Editing a nanobody against sigma factor SigE

The target is the ECF RNA polymerase sigma factor SigE, from candidate-phyla bacteria.

Target sequence: MEEKQLVKLAKGGDRRAFEALVSSCAKEIYNLALRLCGDRHKAQDIAQDAFVNAYKSIASFREDSPFSAWVRRIAVNAWKNTVRYEIRRFFTKHDSLDDNYESDDGEIKKQYASSDPPADKVLEDRQKNDSIYAVLALLNPDAREMIVLRDMEEKSYEEIAAMTGLNEGTVKSRIARAREAFKQKFIKMQGEKNES

Starting nanobody, numbered sequentially along the chain: QVQLVESGGGSVQAGGSLRLSCAASGSSFRIIVSGWYRQAPGKQRELVAAILSTGFILYADFVKGRFTISRDNAKNTVYLQMNSLKPEDTAVYYCKADLASPRSYRDIKDYWGQGTQVTVSS

Structure prediction before any mutation:
């Protein structure tokens, strides 16, 4: 059954049509969440939240993009909201990190190594380099989003603009800044690994 | 009952290193955020570093690359490697963790350790 027909049925309240839409992109959304979070359990939570929100919002889906692209936007927003919530909950008053935090190099690699793999799935086999994920964990959320979408998901600037609601010029400049931030963190981490 | 137990504090000369550990013990929970605060005499408690469930690591500005936070989820332990220590780093260091029940990540309670003294002499 074609995606357009499934969307029409889902907007009319057909839960089986919506479940078919979810099945068609569930691995893609989970992989995006995993690249954003770096933790399998949190990625499952984010992906689940994204589909719950998509179900609630399907009537507002404009269908000017594929269903999976629309859900990706929802997943990124859910992830960003979770990051903000965790920061607000953990920090006490007068912490200097509220609006200007910056992550430094650390043993983030242990976070990736301690994540439980899916049972018989091979999504974990497609993650490339633990050093890349370690650097991603040090980037602010907006920079990490840009690196993940552009350099790992290989979305075009136009696709990213549509997903984020930014104009293409802003997307280009944010990607350039995110790549520079990534490069600086990566170089710093590689220098620390090569210490004697 | 959930308890956070810090270890690894002590006295060191300026320029030296210490590694703090904080082990979370108790029944089932999920670690949502964990990290370190410090409090010097006469000062308010301040954030040093935190690890979020979303994979982010945050450091206070004064850390300036000298400290490294890490976590071993299998052991429910968070670490703070402190290098290039300065007399200004002298404080009681407190582990903090936001823990959720396995059934609901929105049922979150925060826990504090008893604190461990770090003293850095000239």
């Amino acid at each position: 059954m074609e995606e357009k027909q499934l969307v029409k049925l889902a907007k009319g309240g057909d839960r089986r049509a919506f479940e078919a839409l979810v099945s068609s992109c569930a691995k893609e959304i989970y992989n995006l969440a995993l690249r954003l979070c770096g933790d399998r359990h949190k990625a499952q939570d984010i992906a689940q939240d994204a589909f719950v929100n998509a179900y609630k919002s399907i009537a507002s889906f404009r269908e000017d993009s594929p269903f999976s692209a629309w859900v990706r936007r929802i997943a990124v927003n859910a992830w960003k909201n979770t990051v903000r919530y965790e920061i607000r909950r953990f920090f006490t008053k007068h912490d200097s990190l509220d609006d200007n935090y910056e992550s430094d190099d650390g043993e983030i690699k242990k976070q990736y190594a301690s994540s439980d793999p899916p049972a018989d799935k091979v999504l974990e086999d497609r993650q490339k380099n633990d050093s890349i994920y370690a650097v991603l964990a040090l980037l602010n959320p907006d920079a990490r989003e840009m690196i993940v979408l552009r350099d790992m998901e290989e979305k075009s600037y136009e696709e990213i603009a549509a997903m984020t609601g930014l104009n293409e010029g802003t997307v280009k400049s944010r990607i350039a800044r995110a790549r520079e931030a990534f490069k600086q963190k990566f170089i710093k981490m590689q220098g620390e690994k090569n210490e004697s | 009952q959930v308890q956070l137990v810090e270890s690894g504090g002590g006295s060191v000369q300026a320029g030296g290193s210490l590694r703090l550990s904080c082990a979370a013990s108790g029944s089932s929970f999920r670690i949502i955020v964990s990290g370190w605060y410090r409090q010097a005499p006469g000062k308010q408690r301040e954030l040093v570093a935190a690890i979020l469930s979303t994979g982010f690591i945050l450091y206070a500005d004064f850390v300036k690359g000298r400290f490294t936070i890490s976590r071993d989820n299998a052991k429910n332990t968070v670490y703070l490697q402190m290098n290039s220590l300065k007399p200004e780093d002298t404080a009681v260091y407190y582990c903090k963790a936001d823990l959720a029940s396995p059934r609901s990540y929105r049922d979150i309670k925060d826990y504090w350790g008893q604190g461990t003294q770090v003293t850095v002499s000239s």

Every structure here is computed, and every statement about binding rests on a prediction rather than a measurement.

What happens when the first trial makes the edit Val33→Leu in the binder's CDR1? Predicted affinity falls. Val33 rests against the target's Glu86 and Phe90, and with leucine the complex cannot be placed reliably. Leucine branches farther from the backbone, a shape that may suit this spot less well.

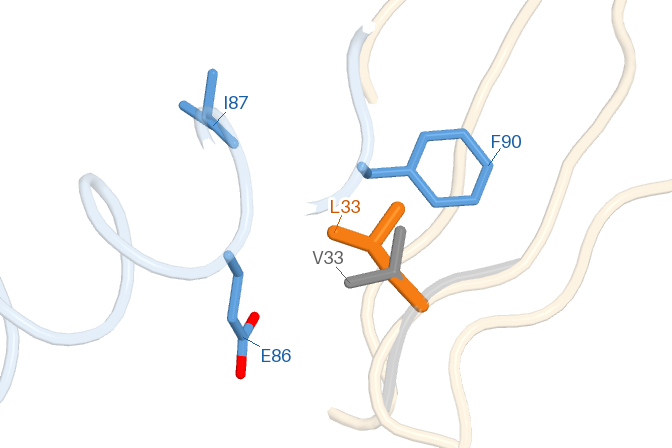
Val33→Leu on the earlier pose beside target Glu86, Ile87 and Phe90, with the old side chain gray, the new one orange and target residues blue. Here and below, any dashes link polar atoms that lie close in one sampled model; a bond that most other predictions lack is treated as absent in the text.

How does Val33→Lys fare together with Phe56→Leu in CDR2? The predicted effect is negative. Lysine brings a charge next to the target's Phe90, while leucine replaces a ring that lay against target Leu139, Asn140 and Pro141. No dependable binding mode emerges, and either edit could be responsible.

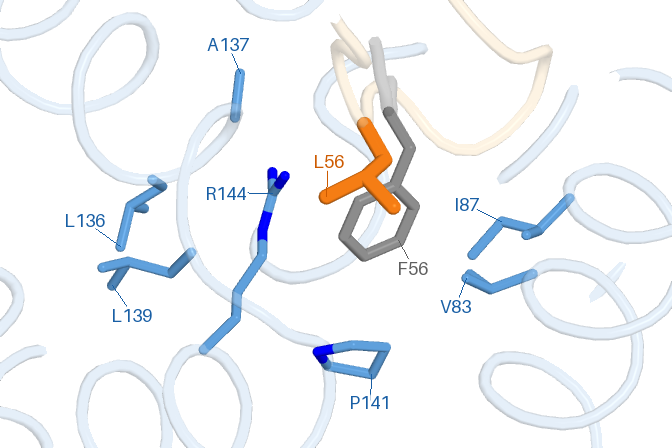
Phe56→Leu near target Ile87, Leu139 and Pro141.

What do Leu52→Lys and Ser53→Asp do in CDR2? Predicted affinity holds about level, and the starting design remains the running best. Leu52 touched target Glu86 and Ile87, and Ser53 hydrogen-bonded to Glu86. In a shifted pose, Lys52 forms a salt bridge with Glu86 but sits near the target's Lys42, while Asp53 pairs with Lys42 but sits near Glu86. Attraction and repulsion plausibly cancel.

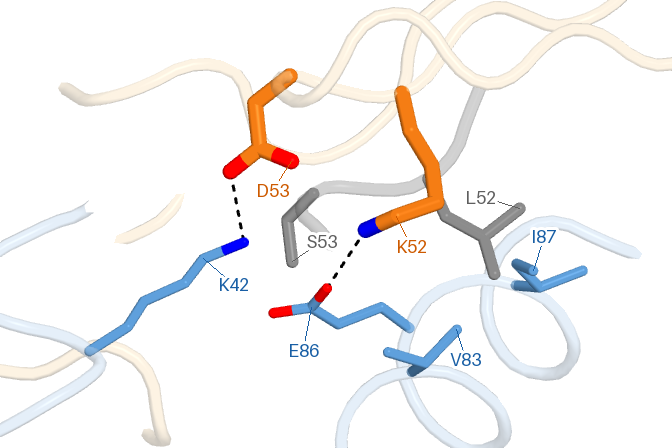
Leu52→Lys and Ser53→Asp with target Lys42, Glu86 and Ile87.

What about Ser53→Asn combined with Asp98→Ser in CDR3? Predicted affinity drops. The edits replace a hydroxyl bonded to target Glu86 and an acid paired with target Arg89. The resulting model is too uncertain to show which matters.

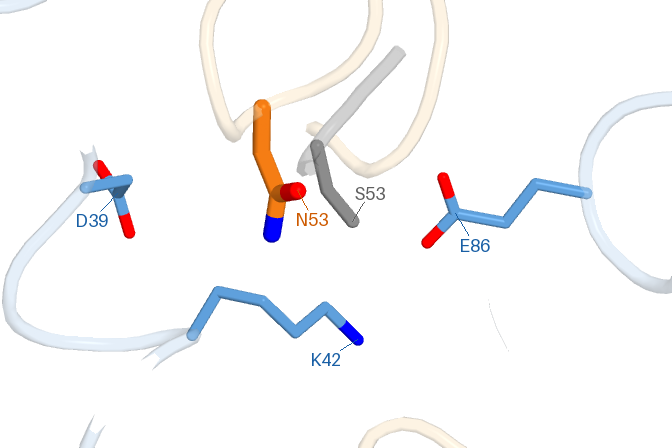
Ser53→Asn on the earlier pose, near target Asp39, Lys42 and Glu86.

What does Asp98→Asn do alone? The predicted effect is positive, and this becomes the running best. The neutral amide gives up the salt bridge to target Arg89 and only grazes Arg89 and Phe90. Elsewhere, binder Thr54 and Gly55 gain backbone hydrogen bonds to target Trp79 and Arg144. Releasing the ion pair may let CDR2 settle better.

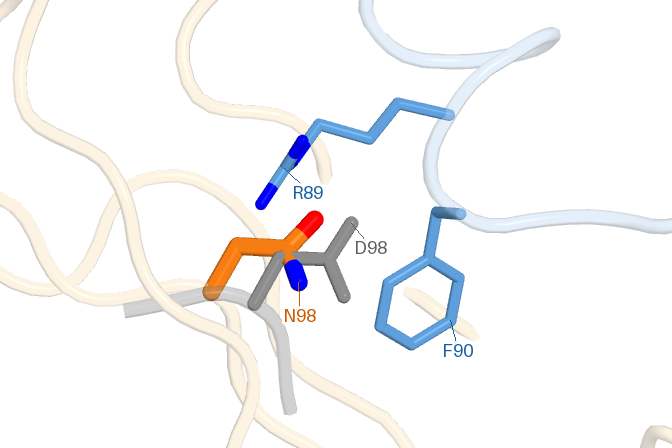
Asp98→Asn beside target Arg89 and Phe90.

With Asn98 in place, how does Thr54→Ala in CDR2 turn out? Predicted affinity falls steeply. Threonine nestles among target Trp79, Thr82 and Val83, and the alanine variant has no trustworthy pose. Losing the hydroxyl and a methyl may leave this version of the interface with too little support.

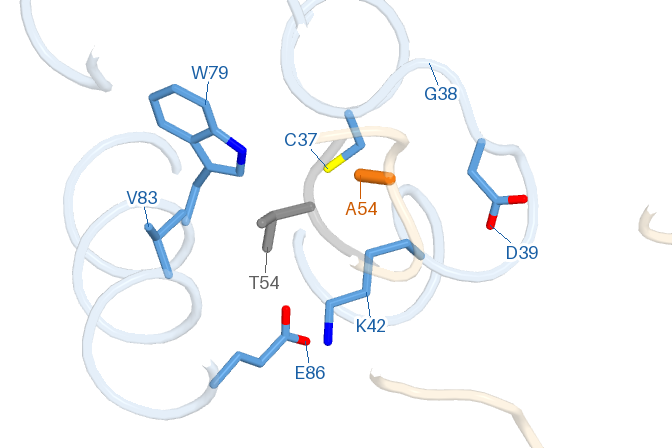
Thr54→Ala on the earlier pose, near target Trp79, Val83 and Glu86.

What follows from Lys109→Arg in CDR3? The predicted effect is strongly negative. The binder's Lys109 only brushes target Arg89, yet with arginine the modelled placement becomes unreliable. The charge is unchanged, and so faint a contact does not explain the loss.

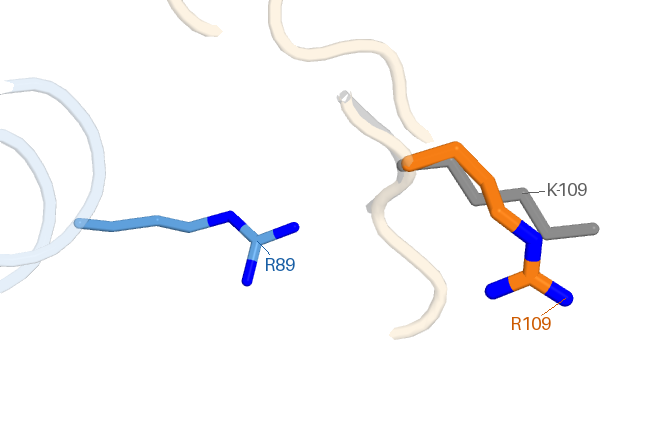
Lys109→Arg on the earlier pose, beside target Arg89.

How does the design respond to Tyr59→Leu in CDR2? Predicted affinity declines. Tyr59 lay against target Leu138 and shared a backbone hydrogen bond with target Asp98, whereas leucine just skims the target's Tyr101 and residues 109 to 111. The pose shifts, and the binder's backbone bonds to Trp79 and Arg144 disappear, suggesting that the ring helps position CDR2.

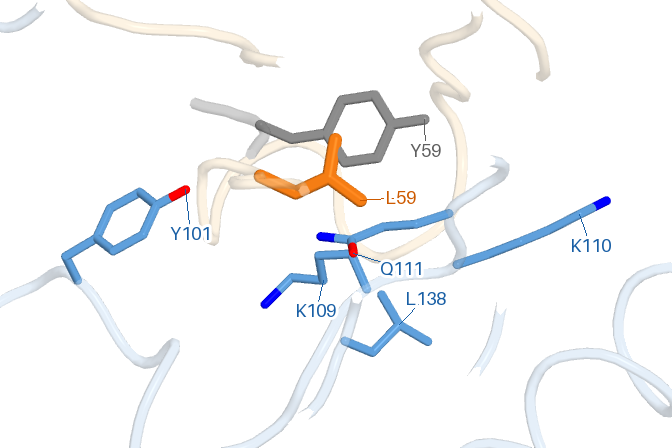
Tyr59→Leu with target Tyr101, Gln111 and Leu138.

What if Thr54→Ala comes with Tyr105→Arg in CDR3? Predicted affinity rises, and both edits are carried forward. Tyr105 had little contact with target Asp45 and Asp49 in the running best, but the long, positive arginine forms salt bridges with both. Ala54 touches target Val83 and makes backbone hydrogen bonds to Trp79 and Glu86. Because Ala54 alone did badly on the same background, the rescue points to Arg105.

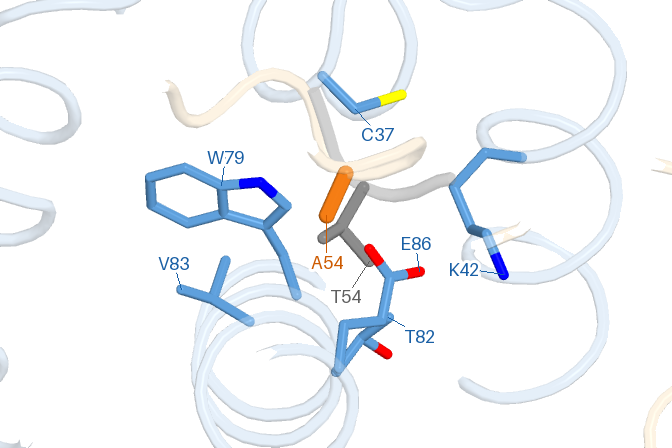
Thr54→Ala among target Trp79, Thr82, Val83 and Glu86.

Where do Ile32→Leu and Val33→Tyr in CDR1 lead? The predicted effect is positive, giving a new running best. Leu32 largely withdraws from target Glu86. Tyr33 keeps valine's contacts with Glu86 and Phe90 and extends to target Arg89, lying against it and hydrogen-bonding to it. As the pose adjusts, binder Leu52 also reaches Phe90. This trial alone cannot divide the credit.

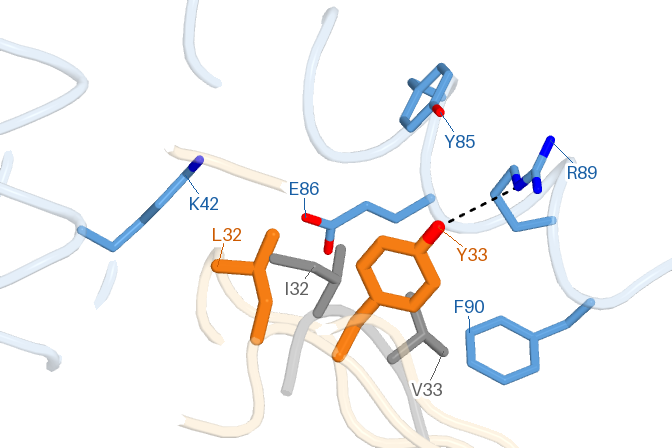
Val33→Tyr and Ile32→Leu near target Glu86, Arg89 and Phe90.

What comes of Ile31→Arg in CDR1 with Arg105→Tyr and Asp110→Asn in CDR3? Predicted affinity falls sharply. Position 31 has no lasting target contact before or after. The other two edits remove salt bridges, from Arg105 to target Asp45 and Asp49 and from Asp110 to target Arg89. The binder adopts a different pose, with Tyr105 against target Asn31 and Arg35, so those charge pairs may have fixed its orientation.

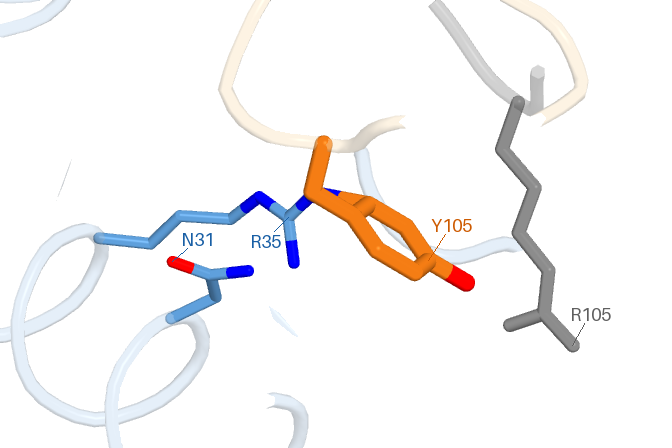
Arg105→Tyr near target Asn31 and Arg35, with the old binder laid onto the new pose.

What does Tyr33→Val do while Leu32 stays? The predicted effect is negative. Valine still touches target Glu86 and Phe90 but cannot reach Arg89, and in the shifted pose binder Leu52 leaves Phe90. This single edit shows that tyrosine is favored on this background, probably for its reach and its hydroxyl.

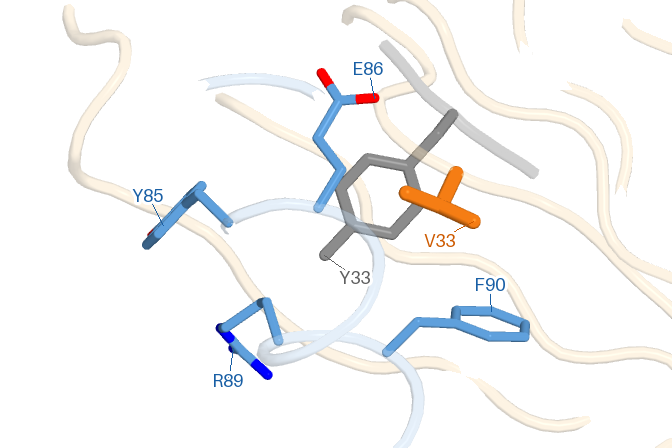
Tyr33→Val with target Glu86, Arg89 and Phe90.

How do Tyr33→Ile and Ser34→Thr perform together? Predicted affinity drops a long way. Like valine, isoleucine meets target Glu86 and Phe90 and misses Arg89. Position 34 hardly reaches Phe90 with either side chain. The contacts resemble those of the previous trial and leave the larger loss unexplained.

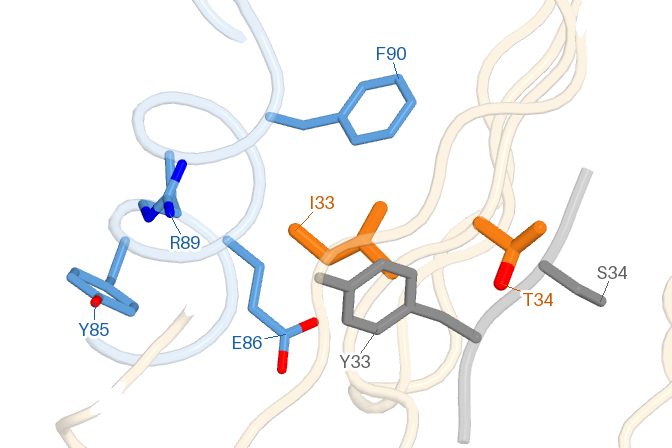
Tyr33→Ile and Ser34→Thr near target Glu86, Arg89 and Phe90.

What is the effect of Tyr33→Ala with Gly55→Arg in CDR2? The predicted effect is negative and large. Neither new residue keeps a steady hold on the target, so Tyr33's contacts and Gly55's backbone bond to target Arg144 are gone. Binder Tyr37, Leu47 and Leu52 also lose contacts with Phe90. Alanine may be too short, and arginine may be unwelcome near Arg144, but the two are not tested separately.

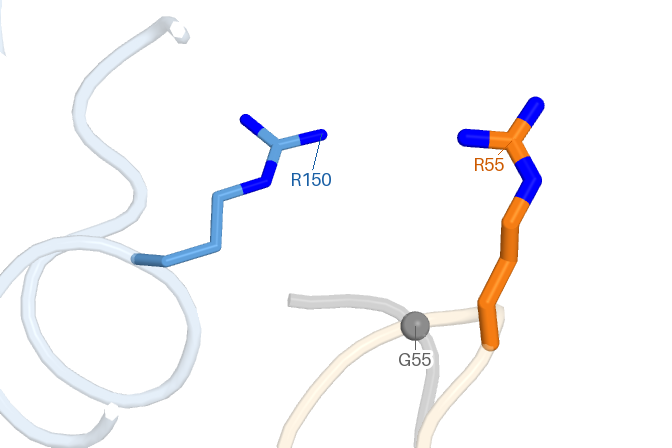
Gly55→Arg near target Arg150, with the old binder laid onto the new pose.

What happens when Tyr33→Val is joined by Leu52→Phe and Phe56→Val in CDR2? Predicted affinity rises, and all three edits enter the running best. Val33 again misses target Arg89. Phe52 gives up leucine's contact with target Val83 but spans Glu86, Ile87, Phe90 and Phe91, setting its ring against two aromatic neighbors. Val56 leaves target Ile87 and residues 139 to 141 for Val83, and binder Ala54 closes onto Thr82 and Val83. Since Val33 alone was unfavorable, the gain belongs to the CDR2 edits, though their shares are unknown.

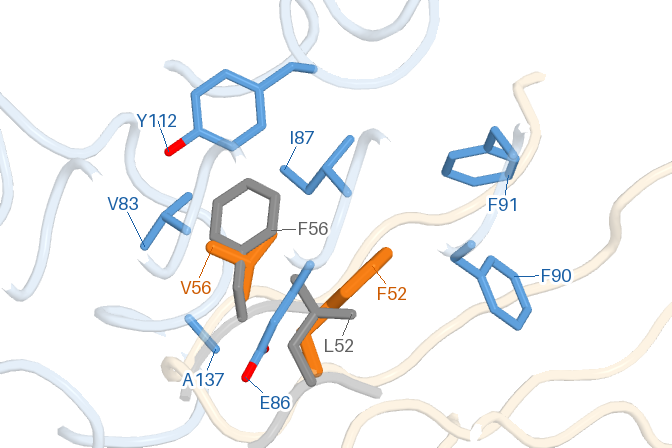
Phe56→Val and Leu52→Phe with target Val83, Ile87, Phe90 and Phe91.

What do Phe52→Trp, Leu58→Phe and Asp110→Asn produce? The predicted effect is heavily negative. Two binder side chains that touch target Phe91 grow larger, and the acid paired with target Arg89 loses its charge. Crowding or the missing salt bridge could be responsible, but there is no credible pose to settle it.

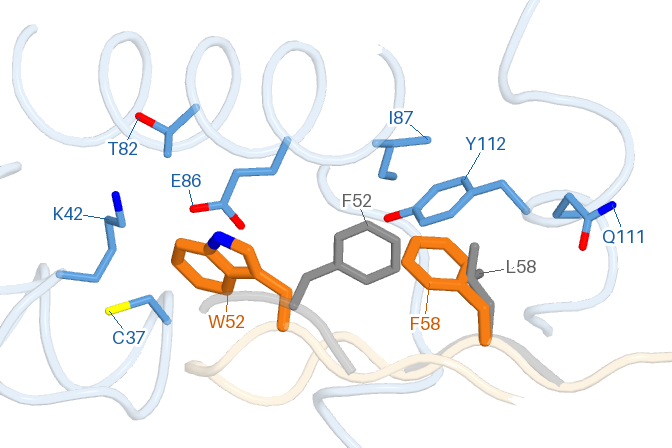
Phe52→Trp and Leu58→Phe on the earlier pose, near target Glu86, Ile87 and Tyr112.

How does CDR2 take Phe52→Leu, Ala54→Thr and Val56→Ile? Predicted affinity goes down. Leu52 gains target Val83 but loses Phe90 and Phe91. Thr54 and Ile56 both press against target Trp79, while position 54 loses its backbone bond to Glu86. The pose shifts, breaking the salt bridge from framework Arg71 to target Asp39. The added packing near Trp79 apparently fails to repay these losses.

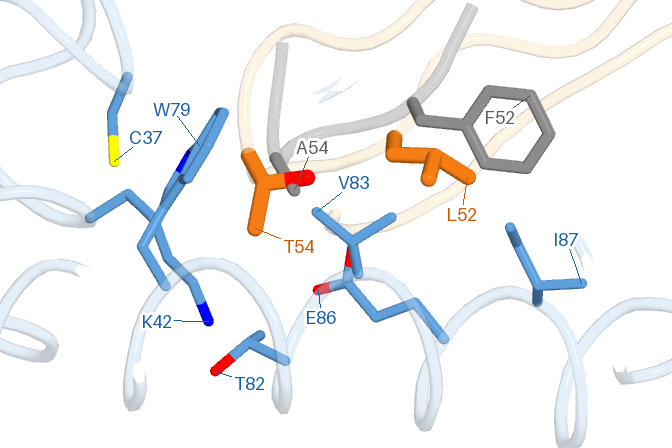
Ala54→Thr and Phe52→Leu with target Trp79, Val83, Glu86 and Ile87.

What results from Arg30→Tyr in CDR1, Ile57→Pro in CDR2 and Asp110→Ser in CDR3? Predicted affinity plunges. Arg30 and Asp110 formed salt bridges with target Asp45 and Arg89, which neutral replacements cannot keep. Ile57 lay against target Ala137 and Leu138 and shared a backbone hydrogen bond with Ala137, which proline, lacking an amide hydrogen, may disrupt. The complex is not modelled with confidence, and no single edit can be blamed.

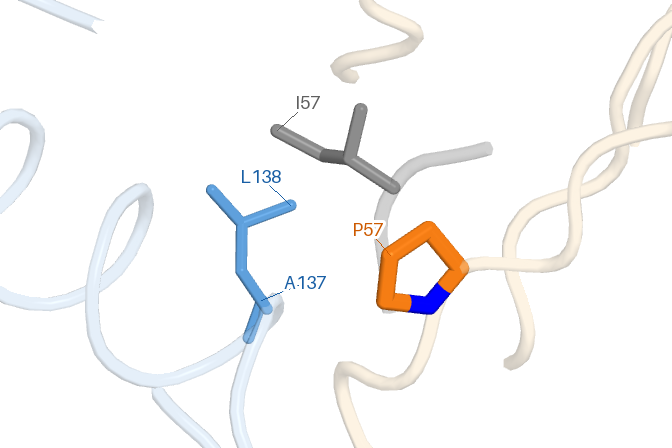
Ile57→Pro beside target Ala137 and Leu138.

The best design overall is the one formed by Tyr33→Val, Leu52→Phe and Phe56→Val. It differs from the start by Ile32→Leu, Leu52→Phe, Thr54→Ala, Phe56→Val, Asp98→Asn and Tyr105→Arg. Its predicted affinity is far higher, and its interface is modelled with confidence.

Final sequence: QVQLVESGGGSVQAGGSLRLSCAASGSSFRILVSGWYRQAPGKQRELVAAIFSAGVILYADFVKGRFTISRDNAKNTVYLQMNSLKPEDTAVYYCKANLASPRSRRDIKDYWGQGTQVTVSS

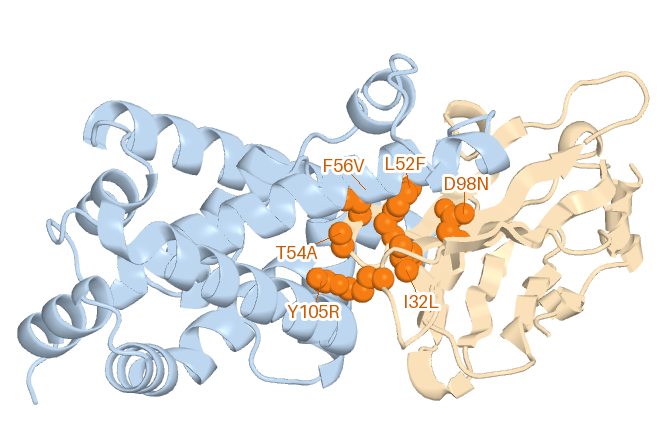
The whole final complex, with the target pale blue, the binder pale orange and side chains that differ from the start as orange spheres.

The predictions favor a binder that covers the target's helical face from Val83 to Phe91 with nonpolar side chains. Binder Phe52 lies at the center, Val33, Tyr37 and Ala50 meet Phe90, and Leu47 and Leu58 meet Phe91. Position 33 prefers tyrosine when Leu52 and Phe56 are present, although valine serves in the best design. Small residues at 54 to 56 accompany a close fit of CDR2, with backbone hydrogen bonds from 54, 55 and 57 to target Trp79, Glu86, Arg144 and Ala137. Ala54 is favored only in designs that also carry Arg105.

Around this core, the predictions favor binder Arg105 and Arg30 facing the target's Asp45 and Asp49 patch, neutral asparagine over aspartate at 98, and the ring of Tyr59. Asp110 against target Arg89 also looks worth keeping, since every variant without it fares far worse, though each carries other edits. The predictions discourage Leu33, Leu59 and Arg109, as well as combinations that enlarge both 52 and 58 or put arginine at 55 and proline at 57. They show no gain from charges at 52 and 53, where each new salt bridge comes with a like-charged neighbor.